Client: Which surface of the target, an endonuclease from Bacteroidota, does this nanobody cover?

Target sequence: MDIFVYILFSIKDDDRFEFGFASDLETRIKAHNQGLSPLTKNFRPWKLFATKKVETRSQAAIMVKDLRRMKSKDGMVIYMLQNDFVVSKE

Starting nanobody: EVQLVESGGGLVQPGGSLRLSCTASGMIYSSSFRGWYRQAPGNQRELAATISSKGETYYADSVKGRFTISRDKNTVYLQMNSLKPEDTAVYYCHLFDIGRGMIYDEYWGQGTQVTVSS

Structure prediction before any mutation:
Amino acid sequence: MDIFVYILFSIKDDDRFEFGFASDLETRIKAHNQGLSPLTKNFRPWKLFATKKVETRSQAAIMVKDLRRMKSKDGMVIYMLQNDFVVSKE
Amino acid sequence: EVQLVESGGGLVQPGGSLRLSCTASGMIYSSSFRGWYRQAPGNQRELAATISSKGETYYADSVKGRFTISRDKNTVYLQMNSLKPEDTAVYYCHLFDIGRGMIYDEYWGQGTQVTVSS
């Protein structure tokens, strides 16, 4: 089962990001956009920016923690580049 | 379109210095990331250093303290001091550019050889 760390951005405010991991990215993104999470519903819609495939949930949790500790958009992008995330072409 | 023009590579003895530069022609964006990847024979490409338009930097652990990245308008510089044979690689200038709505573009230089040998 593949595990993906994801970076979403708010179309409403493209300085707002959501970080998480899932095995089914499409279902997870739909859940956020349906308003099923109190933390994300007010900045819908959300769009995928980048993903990283990892081997374990433990690795995914570490990366999400690292991303959430970034204090700036620049720091997030640098982390993404450092870790070879795949940027969505959508 | 953006074109990247690299210079500054070459052959140098261990302990020496080189300064790479990379000039971008075309549009300047306020949310761009400029840097250098490197690839030694038989290795995967790695990010050596990058700098954001706001001056936030990253250095790989293997170059930290020896390399300094800086930018001035359309040109990014990599000052490489205390060079080691392990720094021998092709260095690729890299531009990652993000506009509003998270629309992005990515550009690569042609690569320049850096060789550190006695």

Consultant: It covers a helical stretch from Lys73 to Gln82, the strand residues Phe9, Phe17 and Phe49, and nearby loops. Numbering is sequential along each chain, not by an antibody scheme. All structures and binding outcomes here are computed, and none is measured. Every substitution is in the binder, and each trial is compared with the parent, the best design so far.

Client: Trial 1 changes Arg100 to Lys, Gly101 to Arg and Tyr104 to Phe in CDR3. Does that reduce affinity?

Consultant: No, predicted affinity stays about level, so the parent remains. Position 100 still only grazes the target's Asp14, and 101 keeps its backbone hydrogen bond there. Phe104 holds the target's Val87 and Lys89, adding Ser88 and a backbone bond to Lys89. The tyrosine hydroxyl seems dispensable.

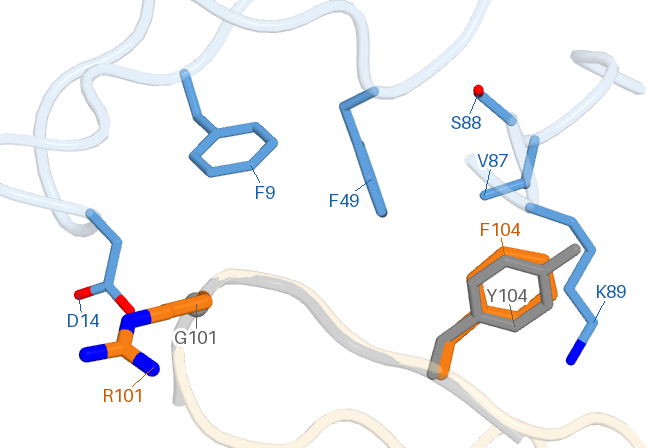
Tyr104 to Phe and Gly101 to Arg near the target's Asp14, Val87 and Lys89, with old side chains gray, new ones orange and target residues blue. These views use one predicted model apiece and draw its polar contacts as dashes; the discussion ignores those that don't recur across predictions.

Client: Is trial 2, with Phe33 to Val, Phe96 to Ile and Tyr104 to Arg, a better binder?

Consultant: No, it is predicted to be far poorer. In CDR1, Val33 loses the target's Ile78. In CDR3, Phe96 spans the target's Phe49, Val77, Met80, Leu81 and Val87, but Ile96 reaches only Leu81. Arg104 gains a salt bridge to the target's Glu90, which apparently cannot offset the lost hydrophobic packing.

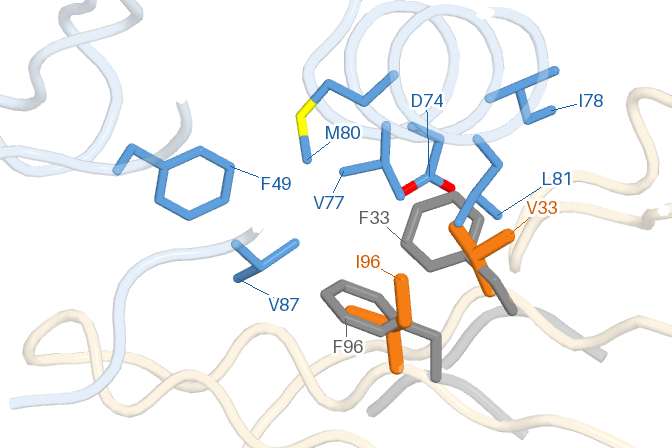
Phe33 to Val and Phe96 to Ile beside the target's Val77, Ile78, Met80 and Leu81.

Client: Does trial 3, Phe33 to Leu with Gly99 to Met, outperform the parent?

Consultant: No, it underperforms badly in the predictions. Leu33 keeps the target's Val77 and Ile78 but loses Asp74, and CDR2's hydrogen bonds from Ser52 to Asp74 and Glu56 to Ser72 disappear. Met99, like the glycine, hardly meets the target. The ring at 33 may help seat the neighboring loop.

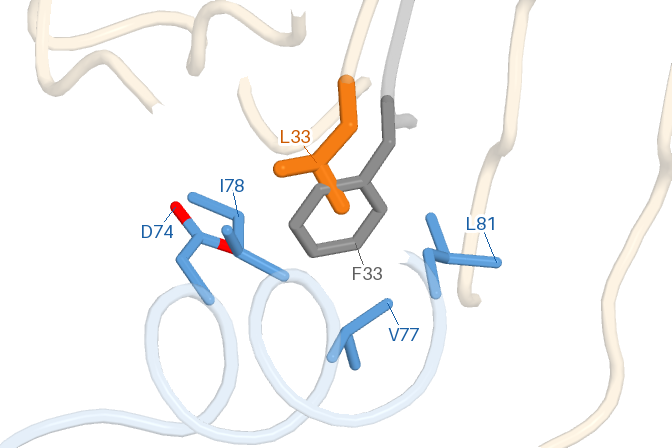
Phe33 to Leu beside the target's Asp74, Val77, Ile78 and Leu81.

Client: Is binding gained or reduced in trial 4, with Phe33 to Met, Thr57 to Lys and Met102 to Phe?

Consultant: Predicted binding is greatly reduced. Met33 keeps the same partners, position 57 makes no lasting contact either way, and Phe102 still meets the target's Phe9, Phe17, Phe49 and Lys73. However, the binder's Glu56 and Gly101 lose their hydrogen bonds to Ser72 and Asp14. Altered side-chain shapes may shift the fit, but the contacts don't identify a culprit.

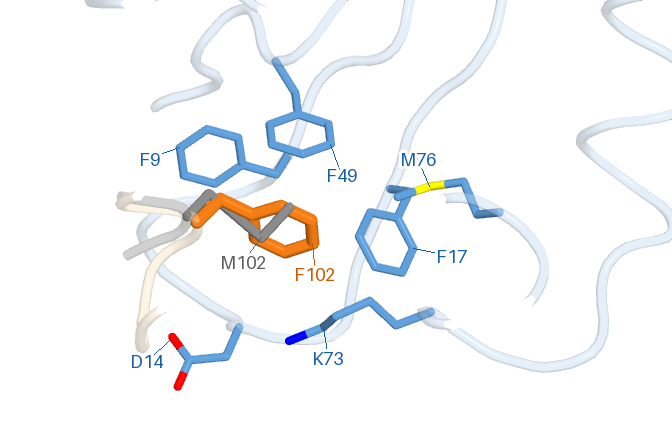
Met102 to Phe among the target's Phe9, Phe17, Phe49 and Lys73.

Client: Will Phe33 to Arg and Lys54 to Ile, in trial 5, let the binder engage more strongly?

Consultant: No, far less strongly by prediction, and the binder has no reliable modelled position. Arginine would bring charge against the target's hydrophobic Val77 and Ile78, while Ile54 removes a positive charge near its Asp74. Either could hurt.

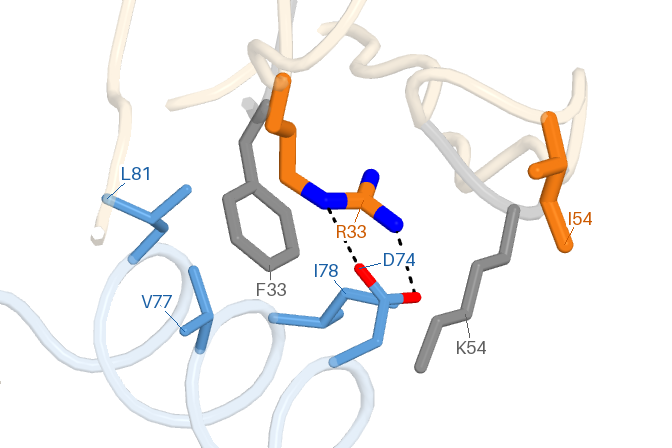
Phe33 to Arg and Lys54 to Ile, with the target's Asp74, Val77 and Ile78.

Client: Assess whether trial 6, Phe33 to Leu with Tyr104 to Trp, damages binding.

Consultant: It does; predicted binding suffers. Leu33 again loses the target's Asp74. Trp104 retains Val87 and Lys89 and adds a hydrogen bond to the target's Ser88 backbone. The drop is smaller than in trial 3, so the accompanying substitution seems to matter, though Leu33 is common to both losses.

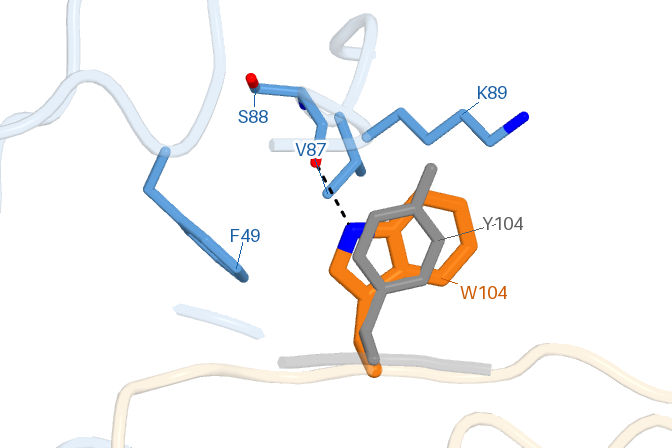
Tyr104 to Trp beside the target's Val87, Ser88 and Lys89.

Client: Does trial 7, Tyr58 to Pro with Phe96 to Gly, reduce affinity?

Consultant: Yes, it reduces predicted affinity. In CDR2, Pro58 keeps the target's Ile78 but loses Gln82, and the binder's Thr50 and Ser52 let go of the helix. Gly96 has no side chain and no lasting contact, probably leaving the hydrophobic patch around the target's Met80 uncovered.

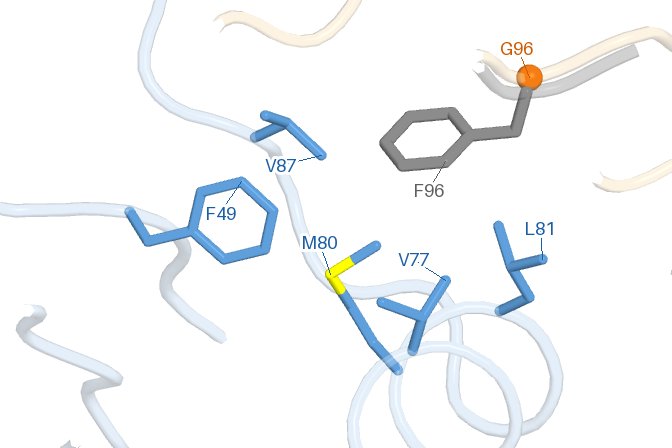
Phe96 to Gly opposite the target's Phe49, Val77, Met80, Leu81 and Val87.

Client: Is trial 8 the better binder, with Phe33 to Ala, Glu56 to Thr and Tyr104 to Met?

Consultant: No, it is expected to be much poorer. Thr56 removes a negative charge near the target's Asp74 and hydrogen-bonds to it instead of Ser72. Met104 trades the target's Lys89 for Phe49. Both look reasonable, but Ala33 only skims the helix, making that missing ring the likeliest cause.

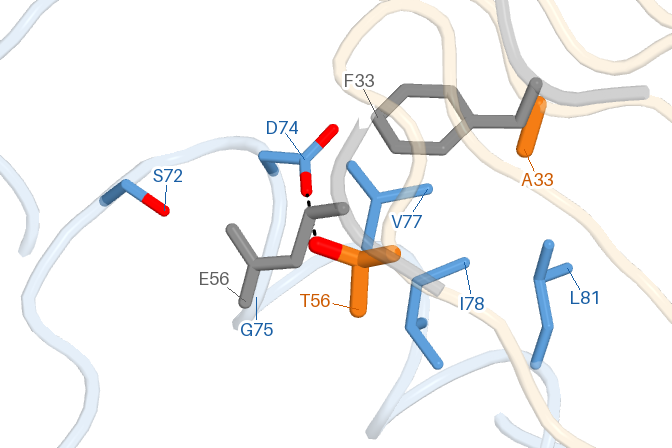
Glu56 to Thr and Phe33 to Ala near the target's Ser72, Asp74, Val77 and Ile78.

Client: Does trial 9, with Lys54 to Arg, Gly101 to Leu and Ile103 to Arg, outperform the parent?

Consultant: Yes, it outperforms in the predictions and becomes the parent. Lys54 only brushes the target's Asp74, whereas the longer arginine forms a salt bridge. Leu101 keeps the backbone bond to Asp14 and adds packing against it and the target's Ile11. Position 103 has no lasting contact either way. Both new interactions plausibly help, though neither is isolated.

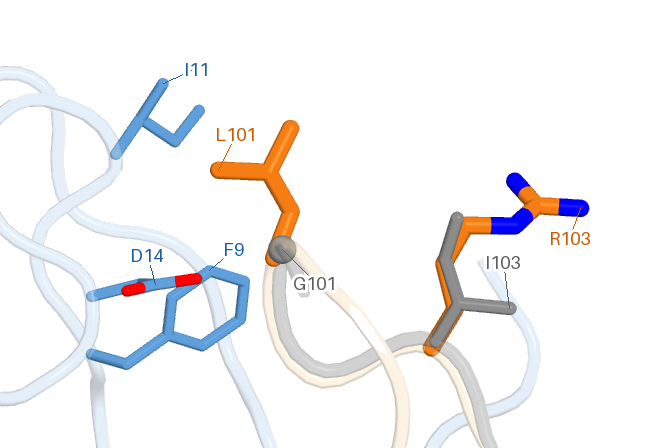
Gly101 to Leu and Ile103 to Arg, with the target's Phe9, Ile11 and Asp14.

Client: Is binding gained or reduced with Ser31 to Phe and Tyr58 to Gly in trial 10?

Consultant: Gained, by prediction, and both are carried forward. In CDR1, serine scarcely reaches the target's Asp74, while Phe31 lies against Lys73, Asp74 and Val77. Gly58 gives up most contact with the target's Ile78 and Gln82, but the binder's Tyr59 gains a backbone hydrogen bond to Gln82. Wider coverage and that bond may outweigh the lost packing.

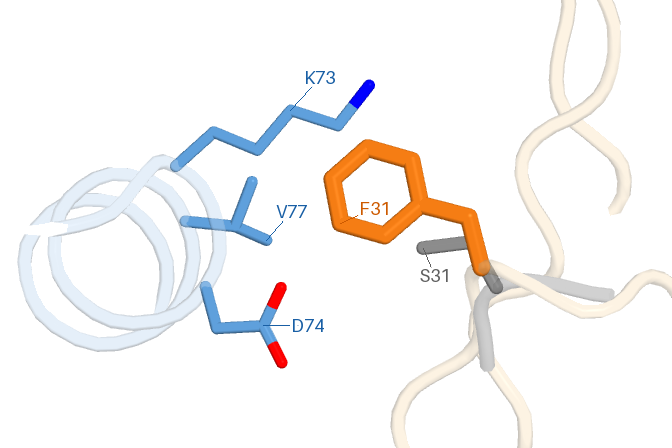
Ser31 to Phe beside the target's Lys73, Asp74 and Val77.

Client: Will trial 11, Glu56 to Arg with Phe96 to Tyr, engage the target more strongly?

Consultant: No, it is modelled as engaging far less strongly. Arg56 keeps the bond to the target's Ser72 and removes the like charge near Asp74, which looks favorable. Tyr96, however, loses the target's Phe49 and Val87. Its hydroxyl may suit that hydrophobic patch poorly, though Arg56 could share the blame.

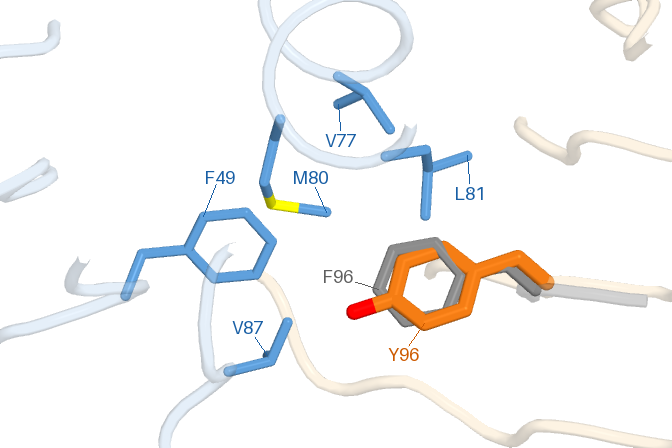
Phe96 to Tyr beside the target's Phe49, Val77, Met80, Leu81 and Val87.

Client: Assess whether trial 12 damages binding, with Thr50 to Asn, Glu56 to Gly and Leu101 to Asp.

Consultant: It does; predicted binding suffers heavily. Asn50 exchanges packing on the target's Ile78 for a hydrogen bond to Gln82, and Gly56 loses the Ser72 bond. Asp101 bonds to the target's Asp14 through its backbone, but loses Ile11 and sets two negative charges together. Repulsion and lost packing probably both contribute.

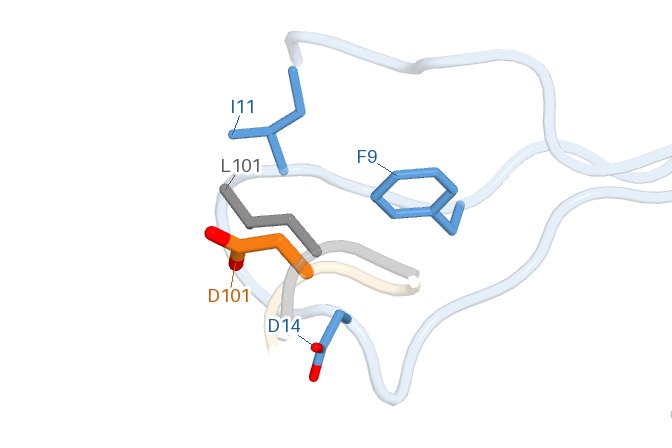
Leu101 to Asp near the target's Phe9, Ile11 and Asp14.

Client: Does trial 13, with Ile28 to Lys, Asp97 to Glu and Tyr104 to Thr, reduce affinity?

Consultant: No, it raises predicted affinity and becomes the parent. Positions 28 and 97 make no lasting contact before or after. Thr104 keeps packing on the target's Val87, loses Lys89 and a hydrogen bond, and picks up Phe49 as the binder's Phe96 releases it. A compact side chain may fit well here, but the contacts don't clearly explain the gain.

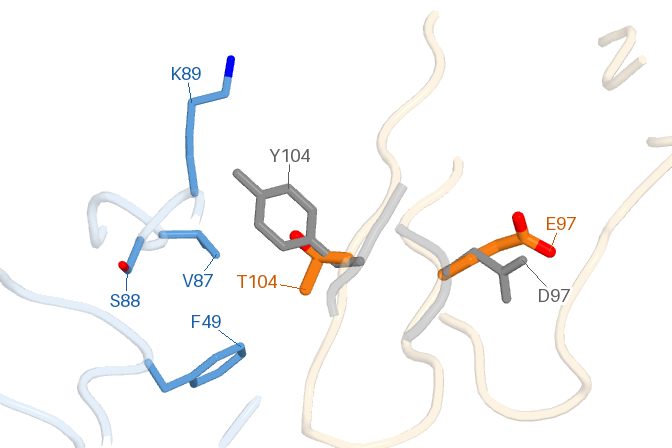
Tyr104 to Thr and Asp97 to Glu, with the target's Phe49, Val87 and Lys89.

Client: Is trial 14 a better binder, with Phe33 to Ile, Arg54 to Leu and Leu101 to Phe?

Consultant: No, it is predicted to be far poorer. Ile33 keeps the target's Val77 and Leu81 but loses Asp74 and Ile78. Leu54 still touches Asp74 but cannot form the salt bridge. Phe101 preserves the leucine's contacts, so the other two substitutions are likelier causes.

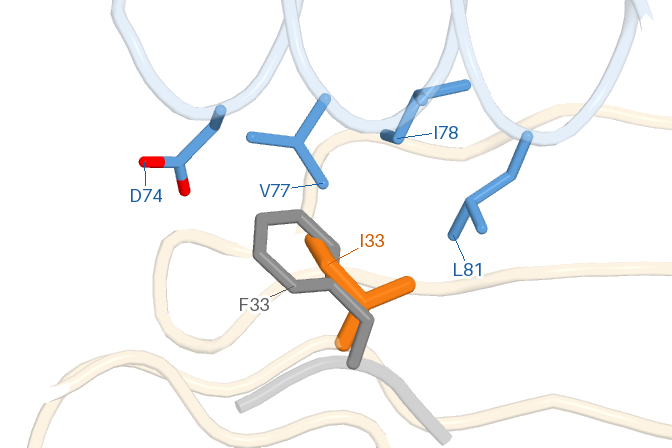
Phe33 to Ile beside the target's Asp74, Val77, Ile78 and Leu81.

Client: Does trial 15, Phe96 to His with Leu101 to Ile, outperform the parent?

Consultant: No, it is expected to underperform by a wide margin. The smaller, more polar His96 keeps only the target's Leu81, losing Val77, Met80 and Val87. Ile101 retains the backbone bond to the target's Asp14 but misses Ile11. Both thin the hydrophobic packing, which may explain the drop.

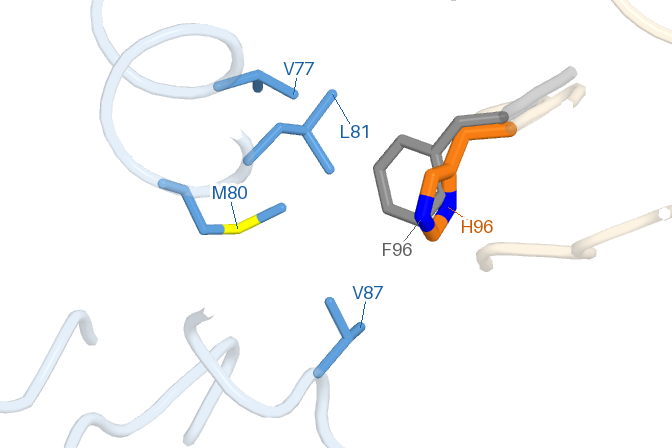
Phe96 to His opposite the target's Val77, Met80, Leu81 and Val87.

Client: Is binding gained or reduced in trial 16, with Phe31 to Glu and Gly58 to Tyr?

Consultant: Neither; predicted binding is about unchanged, and the parent stays. Glu31 forms a salt bridge with the target's Lys73 but sits near the like-charged Asp74. Tyr58 restores packing on Ile78 and Gln82 and hydrogen-bonds to the latter, while the binder's Tyr59 loses its backbone bond. These trades may cancel.

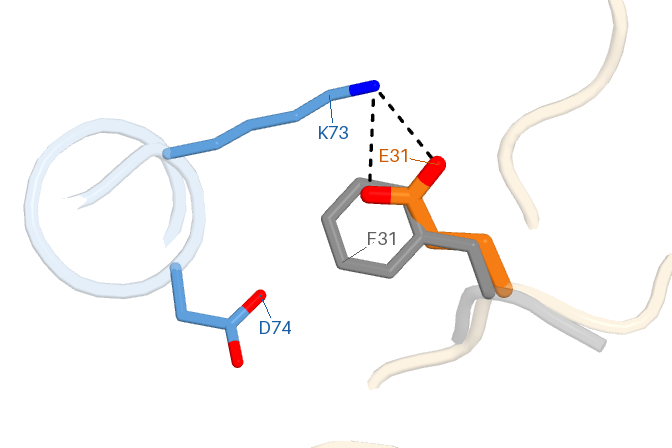
Phe31 to Glu beside the target's Lys73 and Asp74.

Client: Which design comes out best overall?

Consultant: The one from trial 13, which also carries the substitutions of trials 9 and 10. It is predicted to bind far better than the start, with a confidently modelled interface.

Final nanobody: EVQLVESGGGLVQPGGSLRLSCTASGMKYSFSFRGWYRQAPGNQRELAATISSRGETGYADSVKGRFTISRDKNTVYLQMNSLKPEDTAVYYCHLFEIGRLMRTDEYWGQGTQVTVSS

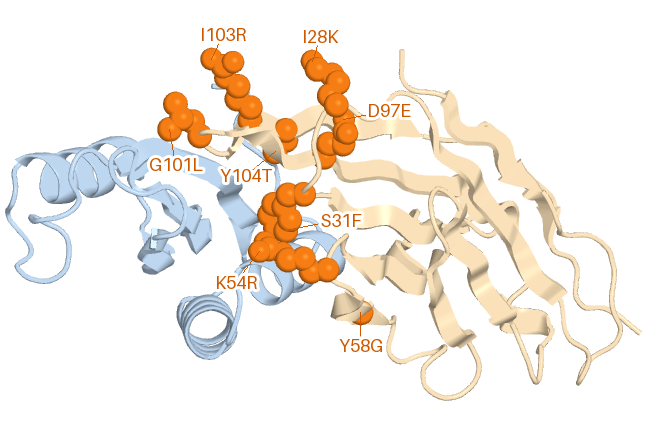
The final complex, with the target pale blue, the binder pale orange and side chains that differ from the start as orange spheres.

Client: So what does this target want from a binder?

Consultant: The predictions favor phenylalanine at binder positions 33 and 96, covering the target's hydrophobic Val77, Ile78, Met80 and Leu81. Every design replacing either fares worse, though always alongside other substitutions. The binder's Met102 lies against the target's phenylalanine cluster, and Leu47 and Thr50 flank the helix.

Around that core, they favor Arg54 and Ser52 facing the target's Asp74, Glu56 bonding to its Ser72, and Leu101 reaching its Ile11 while the backbone holds Asp14. Positions 31, 58 and 104 appear more flexible, with Phe, Gly and Thr in the best design.

They disfavor smaller or more polar side chains at 33 and 96, a purely hydrophobic one at 54, and an acid at 101. Here, a new salt bridge or hydrogen bond is not predicted to make up for lost central packing.